Target: ribosomal silencing factor RsfS from a Paracoccaceae bacterium, MQEKSQKTLSTIRDCLEDNKAFDIIEIDLKGKTEEADFMLIATGSSKTQISAISQKVMIKLKKEKVLSKIEGIDNCDWVLIDAGDVILNLFKKEVRNFYDLEKFWGSSF
Starting binder: MSKYERVLKQAEKETPLEIIERMAKVAEEEGKELQAMVFFQELIVYKKEGGSDEEIEERGEIVIKAIKELQ

Predicted structure:
Amino acid sequence: MQEKSQKTLSTIRDCLEDNKAFDIIEIDLKGKTEEADFMLIATGSSKTQISAISQKVMIKLKKEKVLSKIEGIDNCDWVLIDAGDVILNLFKKEVRNFYDLEKFWGSSF
Amino acid sequence: MSKYERVLKQAEKETPLEIIERMAKVAEEEGKELQAMVFFQELIVYKKEGGSDEEIEERGEIVIKAIKELQ
């Protein structure tokens, strides 16, 4: 539980904080889905910042030998990084409000 | 098998609605498979908690429209 997934979570969270992503939410997915342990949702101030944060996250995950995939980097409205046990969603503010993932995943079912 | 493929297969099994196939087709055409995967997971959980097919279809239509328009 706290083994690899907690380390991956901390790596991504620290990278988000260090690069000034804001409104960072961590959601525990255990008991809700089997495909990941945690979801991170964060907002970037610009497409340029979102791109930069995303690339730094991918570099850090590669250094830690965490197999990961990235989607949405071309336009940076919503970048998803699937780091196995942790899924990062990095949004522009307007896009985050539209999809509203934290209302669904952050609430009780 | 990829995580997307596993999640899609589960969604097709647990929520056997035409909207699931339509979401998958649009996502694959637009290169948004991982983003769509998040919504498939959402819908699977919603159905397991007793959510209605009508609400699943409404969410799916919104997602399809967004994938096509909010690039």
């Amino acid at each position: 539980m706290q083994e690899k997934s907690q380390k991956t979570l901390s790596t991504i969270r620290d990278c988000l904080e260090d690069n000034k992503a804001f409104d960072i939410i961590e959601i525990d997915l255990k008991g809700k889905t089997e495909e990941a342990d945690f979801m991170l949702i964060a907002t970037g101030s610009s497409k340029t910042q979102i791109s930069a944060i995303s690339q730094k996250v991918m570099i850090k995950l590669k250094k830690e030998k965490v197999l990961s995939k990235i989607e949405g980097i071309d336009n940076c409205d919503w970048v998803l990084i699937d780091a196995g046990d942790v899924i990062l969603n990095l949004f522009k503010k307007e896009v985050r409000n539209f999809y509203d993932l934290e209302k669904f995943w952050g609430s009780s079912f | 098998m990829s995580k997307y493929e596993r999640v899609l297969k589960q969604a097709e099994k647990e929520t056997p609605l035409e909207i699931i196939e339509r979401m998958a087709k649009v996502a694959e055409e637009e290169g948004k498979e991982l983003q769509a995967m998040v919504f498939f997971q959402e819908l699977i959980v919603y159905k397991k908690e007793g959510g209605s097919d009508e609400e699943i279809e409404e969410r799916g239509e919104i997602v399809i429209k967004a994938i096509k328009e909010l690039q």
Everything said here about structure and binding is computed, not measured in a laboratory.

Q: Trial 1 begins from the starting design and makes three mutations in the binder: Gly31 to Ala in a loop, and Val45 to Lys and Glu49 to Gln, both in helix 3. How does the calculation judge them?

A: The trio is predicted to weaken binding by a large margin, so the starting design remains the running best. Before the change, the binder's Val45 rests against the target's Phe104, Trp105 and Phe109, and its Glu49 also touches Phe109. Afterwards the model finds no dependable placement for the binder. One likely reason is that Lys45 brings a charge to a spot where a nonpolar side chain had met three aromatic ones, but the trial does not separate the three mutations.

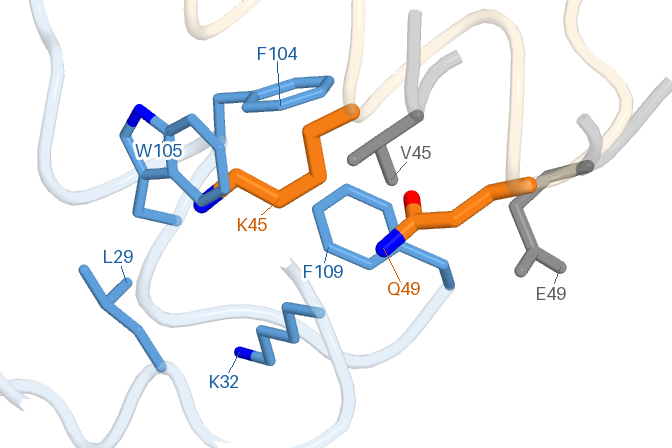
Val45 to Lys and Glu49 to Gln, laid onto the earlier design's pose, with the old side chains gray, the new ones orange and target residues including Phe104, Trp105 and Phe109 blue. These views use one predicted model apiece and draw its polar contacts as dashes; a bond that most other predictions lack is treated as absent in the text.

Q: Trial 2 also starts from the starting design. Arg6 in helix 1 becomes Tyr, and in helix 3 Val38 becomes Gln and Glu49 becomes Ile. What happens to predicted binding?

A: It is greatly reduced, and none of the three is kept. In the running best, Arg6 forms a salt bridge with the target's Glu35, Val38 lies against Leu101, and Glu49 touches Phe109. With the mutations, no trustworthy pose emerges. Tyr6 has no positive charge to offer Glu35, which may be part of the problem, though the other two changes could matter as much.

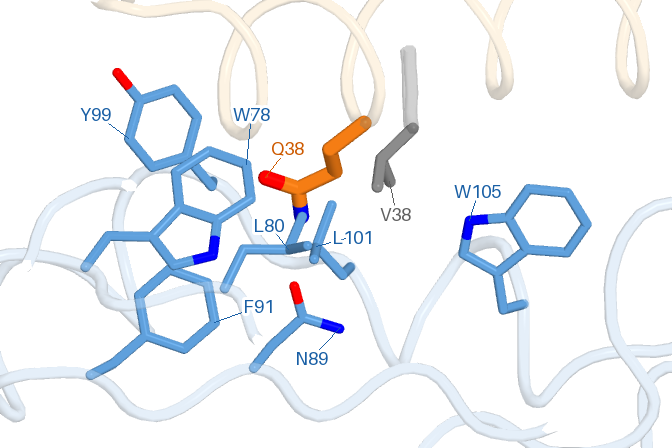
Val38 to Gln, laid onto the earlier design's pose, near target residues including Trp78, Leu80 and Leu101.

Q: Trial 3 changes Lys3 to Asn in helix 1, and Gln41 to Tyr and Glu49 to Ile in helix 3. Is the set favored?

A: No, it is strongly disfavored by the calculation, and the starting design still leads. Lys3 had been busy: a salt bridge with the target's Asp82, hydrogen bonds to the backbone of Glu35 and Gly84, and contact with the side chain of Glu35. Gln41 had a hydrogen bond to Thr33 and lay against Trp105. The model cannot place the new version with confidence. Losing the charge at position 3 is a plausible cause, but this trial alone cannot show it.

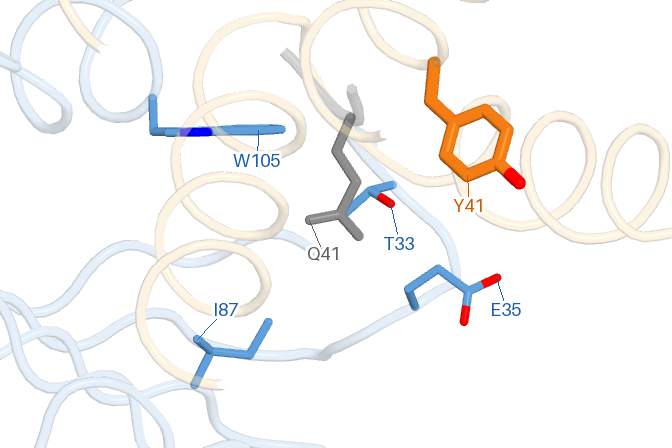
Gln41 to Tyr, laid onto the earlier design's pose, with the target's Thr33, Glu35, Ile87 and Trp105.

Q: Trial 4 makes one mutation to the starting design, Gln35 to Glu in helix 3. What does it do?

A: The modelled interface deteriorates badly, and Gln35 stays. Gln35 had used its side chain to hydrogen-bond the backbone of the target's Trp78, while touching Trp78 and Leu80. Glu35 keeps only the contact with Trp78 and now sits close to the target's Glu71. Two negative charges near each other probably repel. The backbone hydrogen bonds from the binder's Glu33, Leu34 and residue 35 to Glu71 disappear as well.

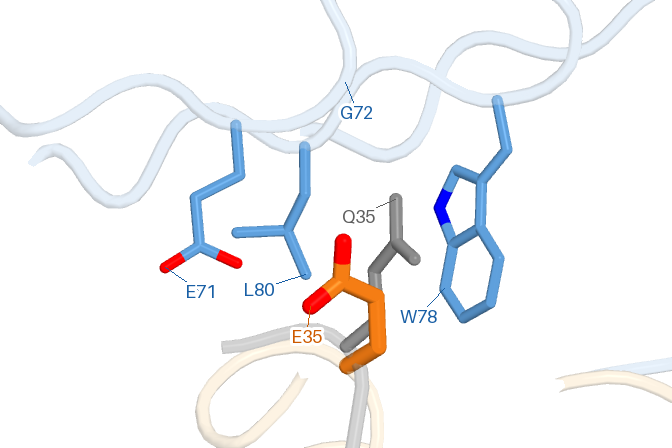
Gln35 to Glu, shown with the target's Glu71, Gly72, Trp78 and Leu80.

Q: Trial 5 changes Ile62 to Glu in helix 4 of the starting design. Does this matter?

A: Predicted binding is essentially unchanged, so the mutation is not adopted. Ile62 touches the target's Phe98, whereas Glu62 has no steady contact with the target. That the loss costs so little suggests the Phe98 contact contributes little in this design.

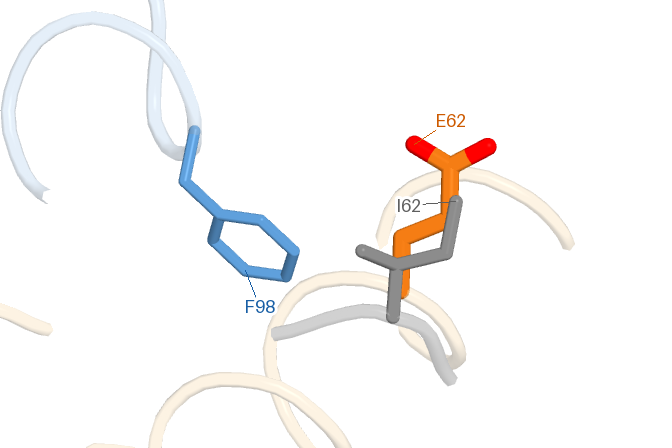
Ile62 to Glu, shown with the target's Phe98.

Q: Trial 6 combines Lys32 to Ala, Leu34 to Arg and Gln35 to Ser, all in helix 3 of the starting design. What is the result?

A: The combination is predicted to weaken binding severely, and the running best does not move. Leu34 had rested against the target's Lys69, Glu71 and Leu80, and Gln35 against Trp78 and Leu80; Lys32 had little contact to lose. No reliable pose survives. Ser35 is smaller than Gln and probably covers less of Trp78 and Leu80, but the blame cannot be divided among the three.

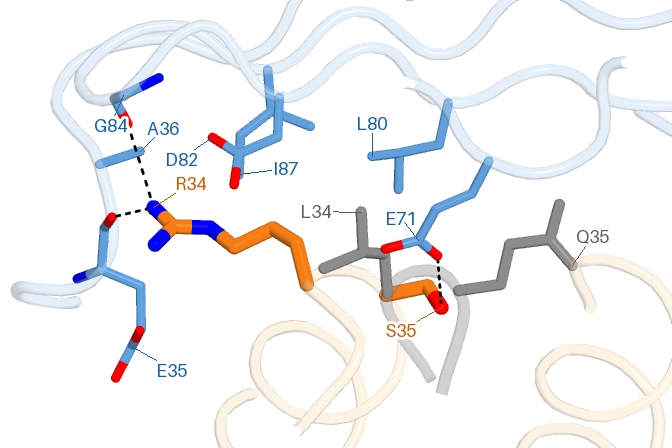
Leu34 to Arg and Gln35 to Ser, shown with target residues including Glu71, Leu80 and Asp82.

Q: Trial 7 tests Lys3 to Asn by itself in the starting design. What does the calculation say?

A: This single mutation is enough to reduce predicted binding sharply, and Lys3 is retained. The model loses its confident placement of the binder. Asn is uncharged, so it cannot replace the salt bridge that Lys3 makes with the target's Asp82, and that is the likeliest explanation. The result also makes Lys3 to Asn a credible contributor to the failure in trial 3.

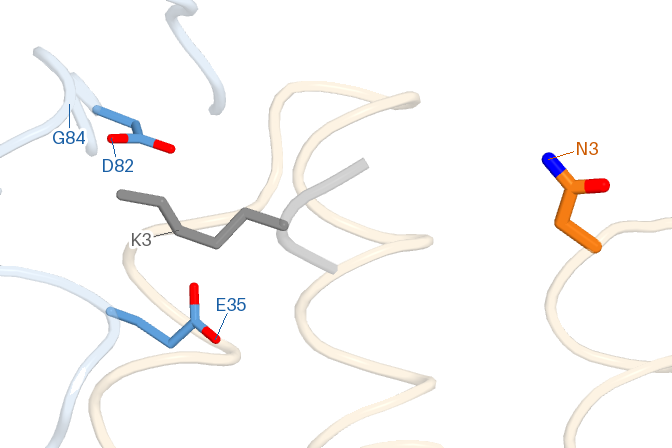
Lys3 to Asn, laid onto the earlier design's pose, with the target's Glu35, Asp82 and Gly84.

Q: Trial 8 returns to helix 4 of the starting design and changes Ile62 to Gln. How does it fare?

A: The calculation favors it: predicted binding is improved, and the design with Gln62 becomes the running best. Both Ile62 and Gln62 lie against the target's Phe98, so the contacts do not explain the gain.

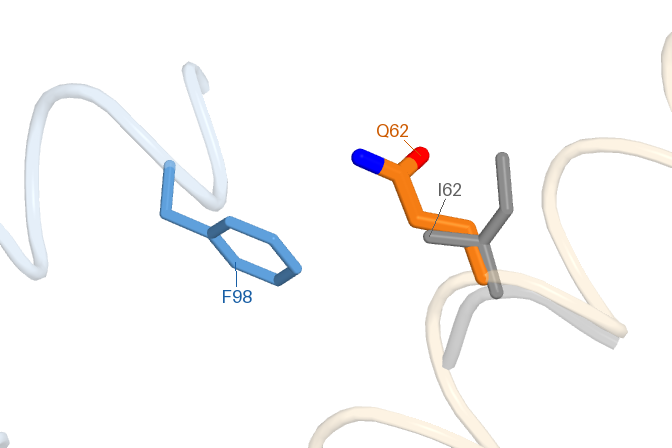
Ile62 to Gln, shown with the target's Phe98.

Q: Trial 9 adds three mutations to the running best: Arg6 to His in helix 1, with Leu34 to Phe and Glu49 to Lys in helix 3. Do they help?

A: They are predicted to weaken binding greatly, and all three are dropped. Phe34 actually touches more of the target than Leu34 did, reaching Lys69, Glu71, Leu80 and Asp82, though its backbone hydrogen bond to Glu71 is gone. Lys49 keeps the contact with Phe109. His6, however, has only a slight contact with Glu35 in place of Arg6's salt bridge, and that lost charge pairing may outweigh the gains.

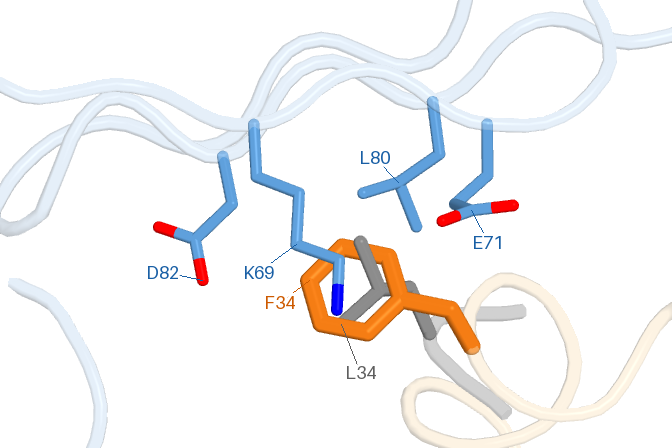
Leu34 to Phe, shown with the target's Lys69, Glu71, Leu80 and Asp82.

Q: Trial 10 changes Gln35 to Phe and Gln41 to Ile in helix 3, and turns Gln62 back to Ile in helix 4. What follows?

A: The modelled interface improves, and all three changes are carried forward in a new running best. Phe35 spreads over the target's Glu71, Trp78 and Leu80, while Ile41 exchanges Trp105 for Leu29 and Met39. The binder's Gln10 gains hydrogen bonds to Thr33 and to the backbone of Lys32. These gains come despite the loss of the backbone hydrogen bonds from residues 33 to 35 to Glu71. Nonpolar side chains probably suit these largely nonpolar neighbors, but the trial does not say which mutation helps most. Ile62 now has no steady contact.

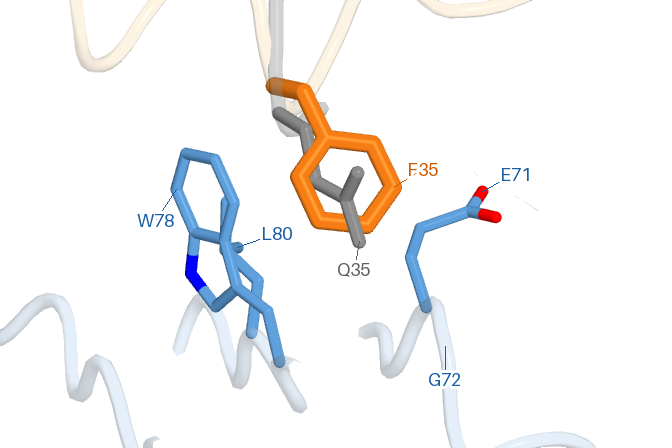
Gln35 to Phe, shown with the target's Glu71, Gly72, Trp78 and Leu80.

Q: Trial 11 makes a small change to the running best, Val63 to Ile in helix 4. What is the effect?

A: Predicted binding is about the same, and Val63 stays. Neither side chain has a steady contact with the target, which fits the lack of response.

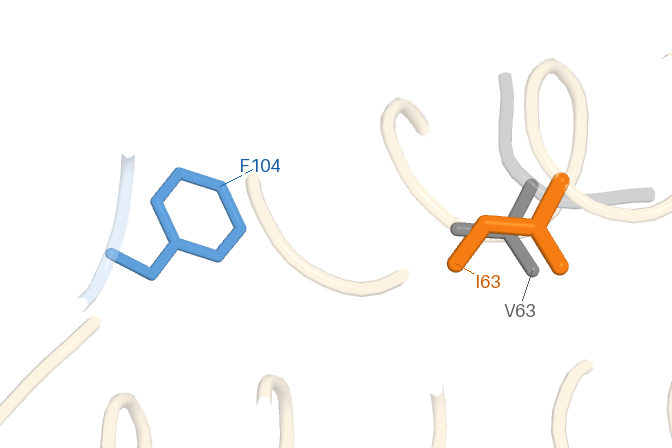
Val63 to Ile, shown with the target's Phe104.

Q: Trial 12 changes Leu43 and Lys48 to Ala in helix 3, and Arg59 to Pro in helix 4. How is it judged?

A: It is heavily disfavored by the calculation, and the running best is unchanged. Leu43 and Arg59 had both touched the target's Phe104, and Lys48 had lain against Lys32. No dependable pose remains. Pro often disrupts helices, so Arg59 to Pro is a natural suspect, but the two Ala mutations also remove side-chain bulk.

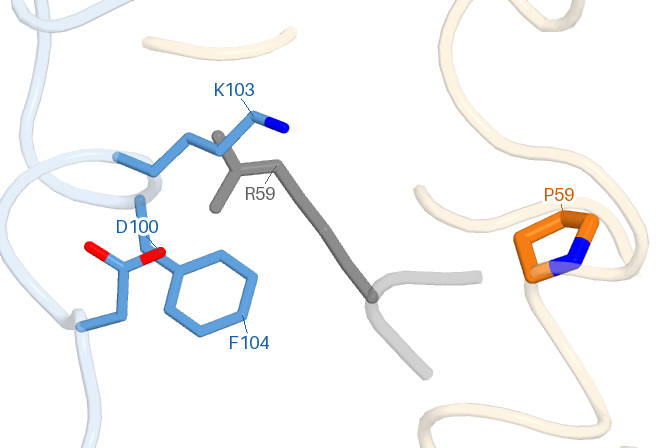
Arg59 to Pro, laid onto the earlier design's pose, with the target's Asp100, Lys103 and Phe104.

Q: Trial 13 combines Val7 to His in helix 1 with Val63 to Met and Glu69 to Trp in helix 4. Is the result better?

A: No, predicted binding is much reduced, and the mutations are discarded. Each new side chain does find a partner: His7 hydrogen-bonds the target's Thr33, Met63 touches Trp78, and Trp69 touches Val95. But Gln10 loses its contacts with Lys32 and Thr33, and the binder's Glu33 moves close to the target's Glu71, where like charges probably repel. New contacts alone do not guarantee a better prediction.

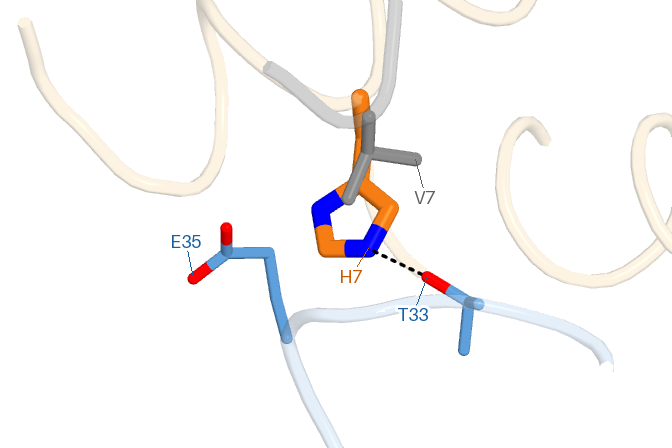
Val7 to His, shown with the target's Thr33 and Glu35.

Q: Trial 14 changes Val7 to Tyr in helix 1, and Phe39 to Ile and Tyr46 to Asp in helix 3. What does the model make of it?

A: The set is predicted to weaken binding by a wide margin, so the running best stands. Val7 had touched the target's Glu35, Phe39 had covered Trp78 and Leu101, and Tyr46 had met Phe109. The binder can no longer be placed with confidence. Asp46 puts a charge where an aromatic ring had met another, a possible but unisolated cause.

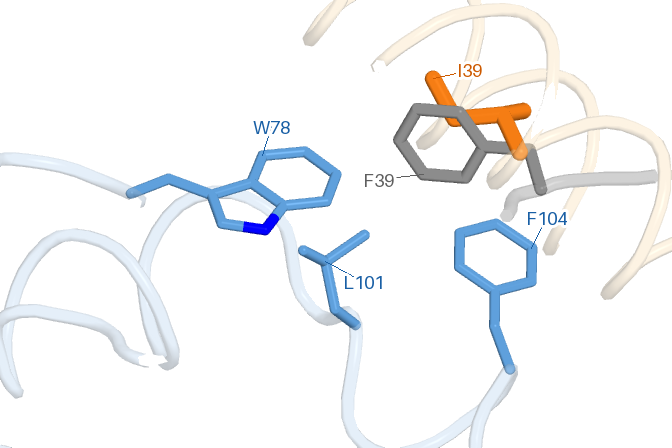
Phe39 to Ile, laid onto the earlier design's pose, with the target's Trp78, Leu101 and Phe104.

Q: Trial 15 makes Arg6 to Thr and Gln10 to Asn in helix 1, and Tyr46 to Trp in helix 3. What changes?

A: The modelled interface is far poorer, and none of these mutations is kept. Thr6 is uncharged and cannot keep Arg6's salt bridge with the target's Glu35, a likely part of the loss. Asn10 hydrogen-bonds Glu35 but gives up Lys32 and Thr33. Trp46 shifts from Phe109 to Phe104, while Phe39 loses Trp78 and Leu101.

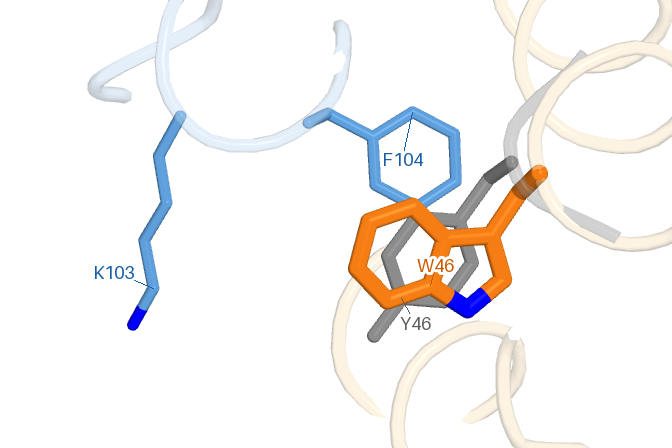
Tyr46 to Trp, with the old binder laid onto the new pose, near the target's Lys103 and Phe104.

Q: Trial 16 changes Gln10 to Asp in helix 1, and Glu55 to Val and Ala66 to Met in helix 4. Where does that leave the design?

A: Roughly where it was: predicted binding is unchanged, and the running best keeps its original residues. Asp10 loses the hydrogen bonds to the target's Lys32 and Thr33 and sits near Glu35, another negative charge. Meanwhile Val55 gains contact with Phe104, and Met66 touches Phe98 as well as Tyr99. Perhaps the added nonpolar contacts offset the loss at position 10.

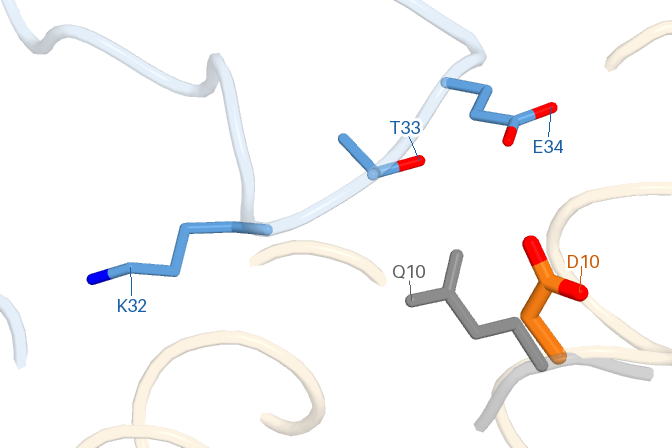
Gln10 to Asp, shown with the target's Lys32, Thr33 and Glu34.

Q: Trial 17 changes Tyr46 to Asn in helix 3, and Arg59 to Phe and Glu69 to Leu in helix 4. Is it accepted?

A: It is not; the calculation disfavors it strongly. Tyr46 had rested against the target's Phe109 and Arg59 against Phe104, while Glu69 had little contact. No reliable pose is found. Asn46 lacks the aromatic ring that met Phe109, which may contribute, but the three effects cannot be separated.

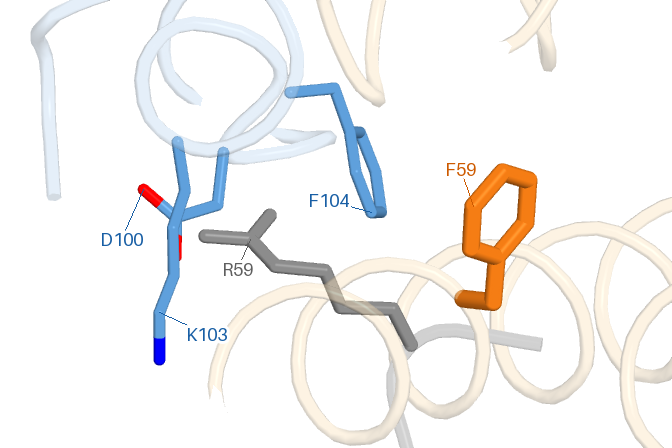
Arg59 to Phe, laid onto the earlier design's pose, with the target's Asp100, Lys103 and Phe104.

Q: Trial 18 makes three mutations in helix 3 of the running best: Phe39 to Tyr, Glu42 to Lys and Lys48 to Glu. How do they score together?

A: Together they are predicted to strengthen binding, and all three are carried forward in a new running best. Tyr39 keeps the target's Trp78 and Leu101, adds Trp105 and hydrogen-bonds the backbone of Tyr99. Lys42 forms a salt bridge with Asp100, and Glu48 forms one with Lys32, where two positive side chains had previously met. Better charge matching is the likely theme, though no single mutation can claim the gain.

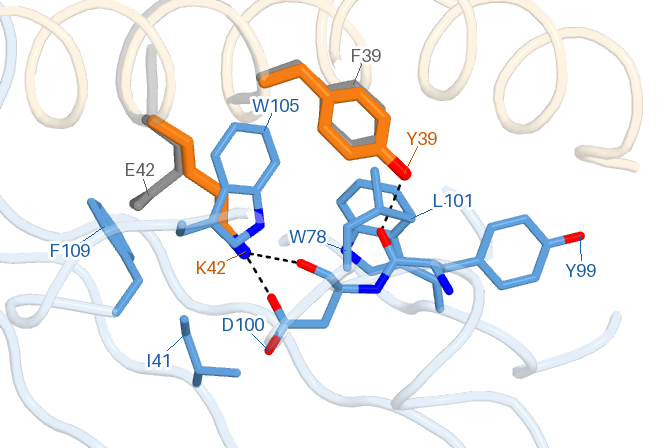
Glu42 to Lys and Phe39 to Tyr, shown with target residues including Trp78, Tyr99, Asp100 and Trp105.

Q: Trial 19 changes Gln10 to Glu in helix 1, Glu48 to Trp in helix 3 and Ala66 to Leu in helix 4. What is the verdict?

A: Predicted binding falls steeply, and the mutations are rejected. Gln10 had hydrogen-bonded the target's Thr33 and the backbone of Lys32, and Glu48 had its salt bridge with Lys32. The model no longer gives a confident placement. Trp48 has no charge to pair with Lys32, a probable but unproven factor.

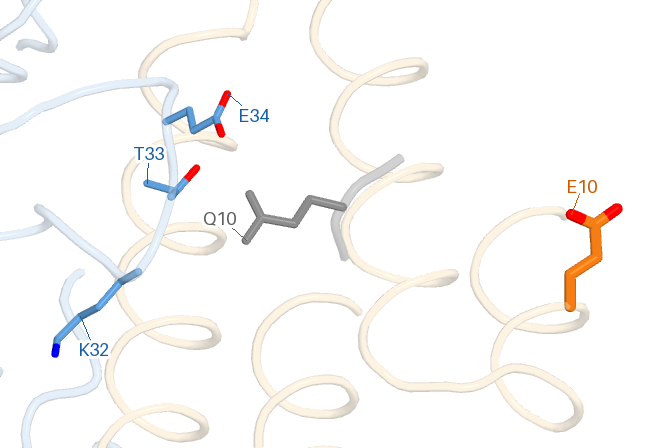
Gln10 to Glu, laid onto the earlier design's pose, with the target's Lys32, Thr33 and Glu34.

The overall best is the design from trial 18. It differs from the start by Gln35 to Phe, Phe39 to Tyr, Gln41 to Ile, Glu42 to Lys and Lys48 to Glu, and its predicted binding is far better than the starting design's.
Final binder: MSKYERVLKQAEKETPLEIIERMAKVAEEEGKELFAMVYFIKLIVYKEEGGSDEEIEERGEIVIKAIKELQ

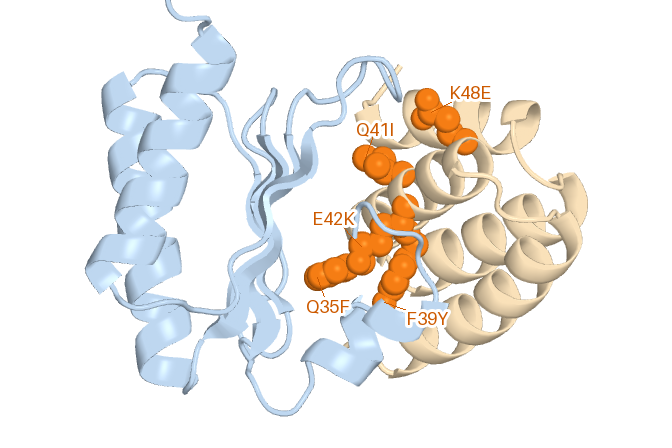
The whole final complex, with the target pale blue, the binder pale orange and the side chains that differ from the start as orange spheres.

Q: What does this target want from a binder?

A: The predictions favor a positive side chain at binder position 3, facing the target's Asp82; this is the best-supported lesson, since Lys3 to Asn fails alone. They also favor keeping Arg6 opposite Glu35: Tyr, His and Thr all fail there, though always alongside other mutations.

In helix 3, the predictions favor a nonpolar, aromatic residue at position 35, over Trp78 and Leu80. Glu fails there alone, near Glu71, while Phe succeeds within a group. Tyr at 39, Ile at 41, Lys at 42 facing Asp100 and Glu at 48 facing Lys32 also belong to successful groups, so their separate worth is unknown. Val45 and Tyr46 are best left alone on present evidence, though their replacements were only tried in combinations.

Positions 62 and 63 look more forgiving. Glu62 changes little, Gln62 helps in one background, and Ile62 returns in a later improvement; Ile63 is neutral. Position 10 is unsettled, since Asp is tolerated in one group while Asn and Glu appear in failing ones.

What to avoid, then, is a negative charge beside Glu71, the loss of the positive charge facing Asp82, and the assumption that more contacts must mean stronger predicted binding.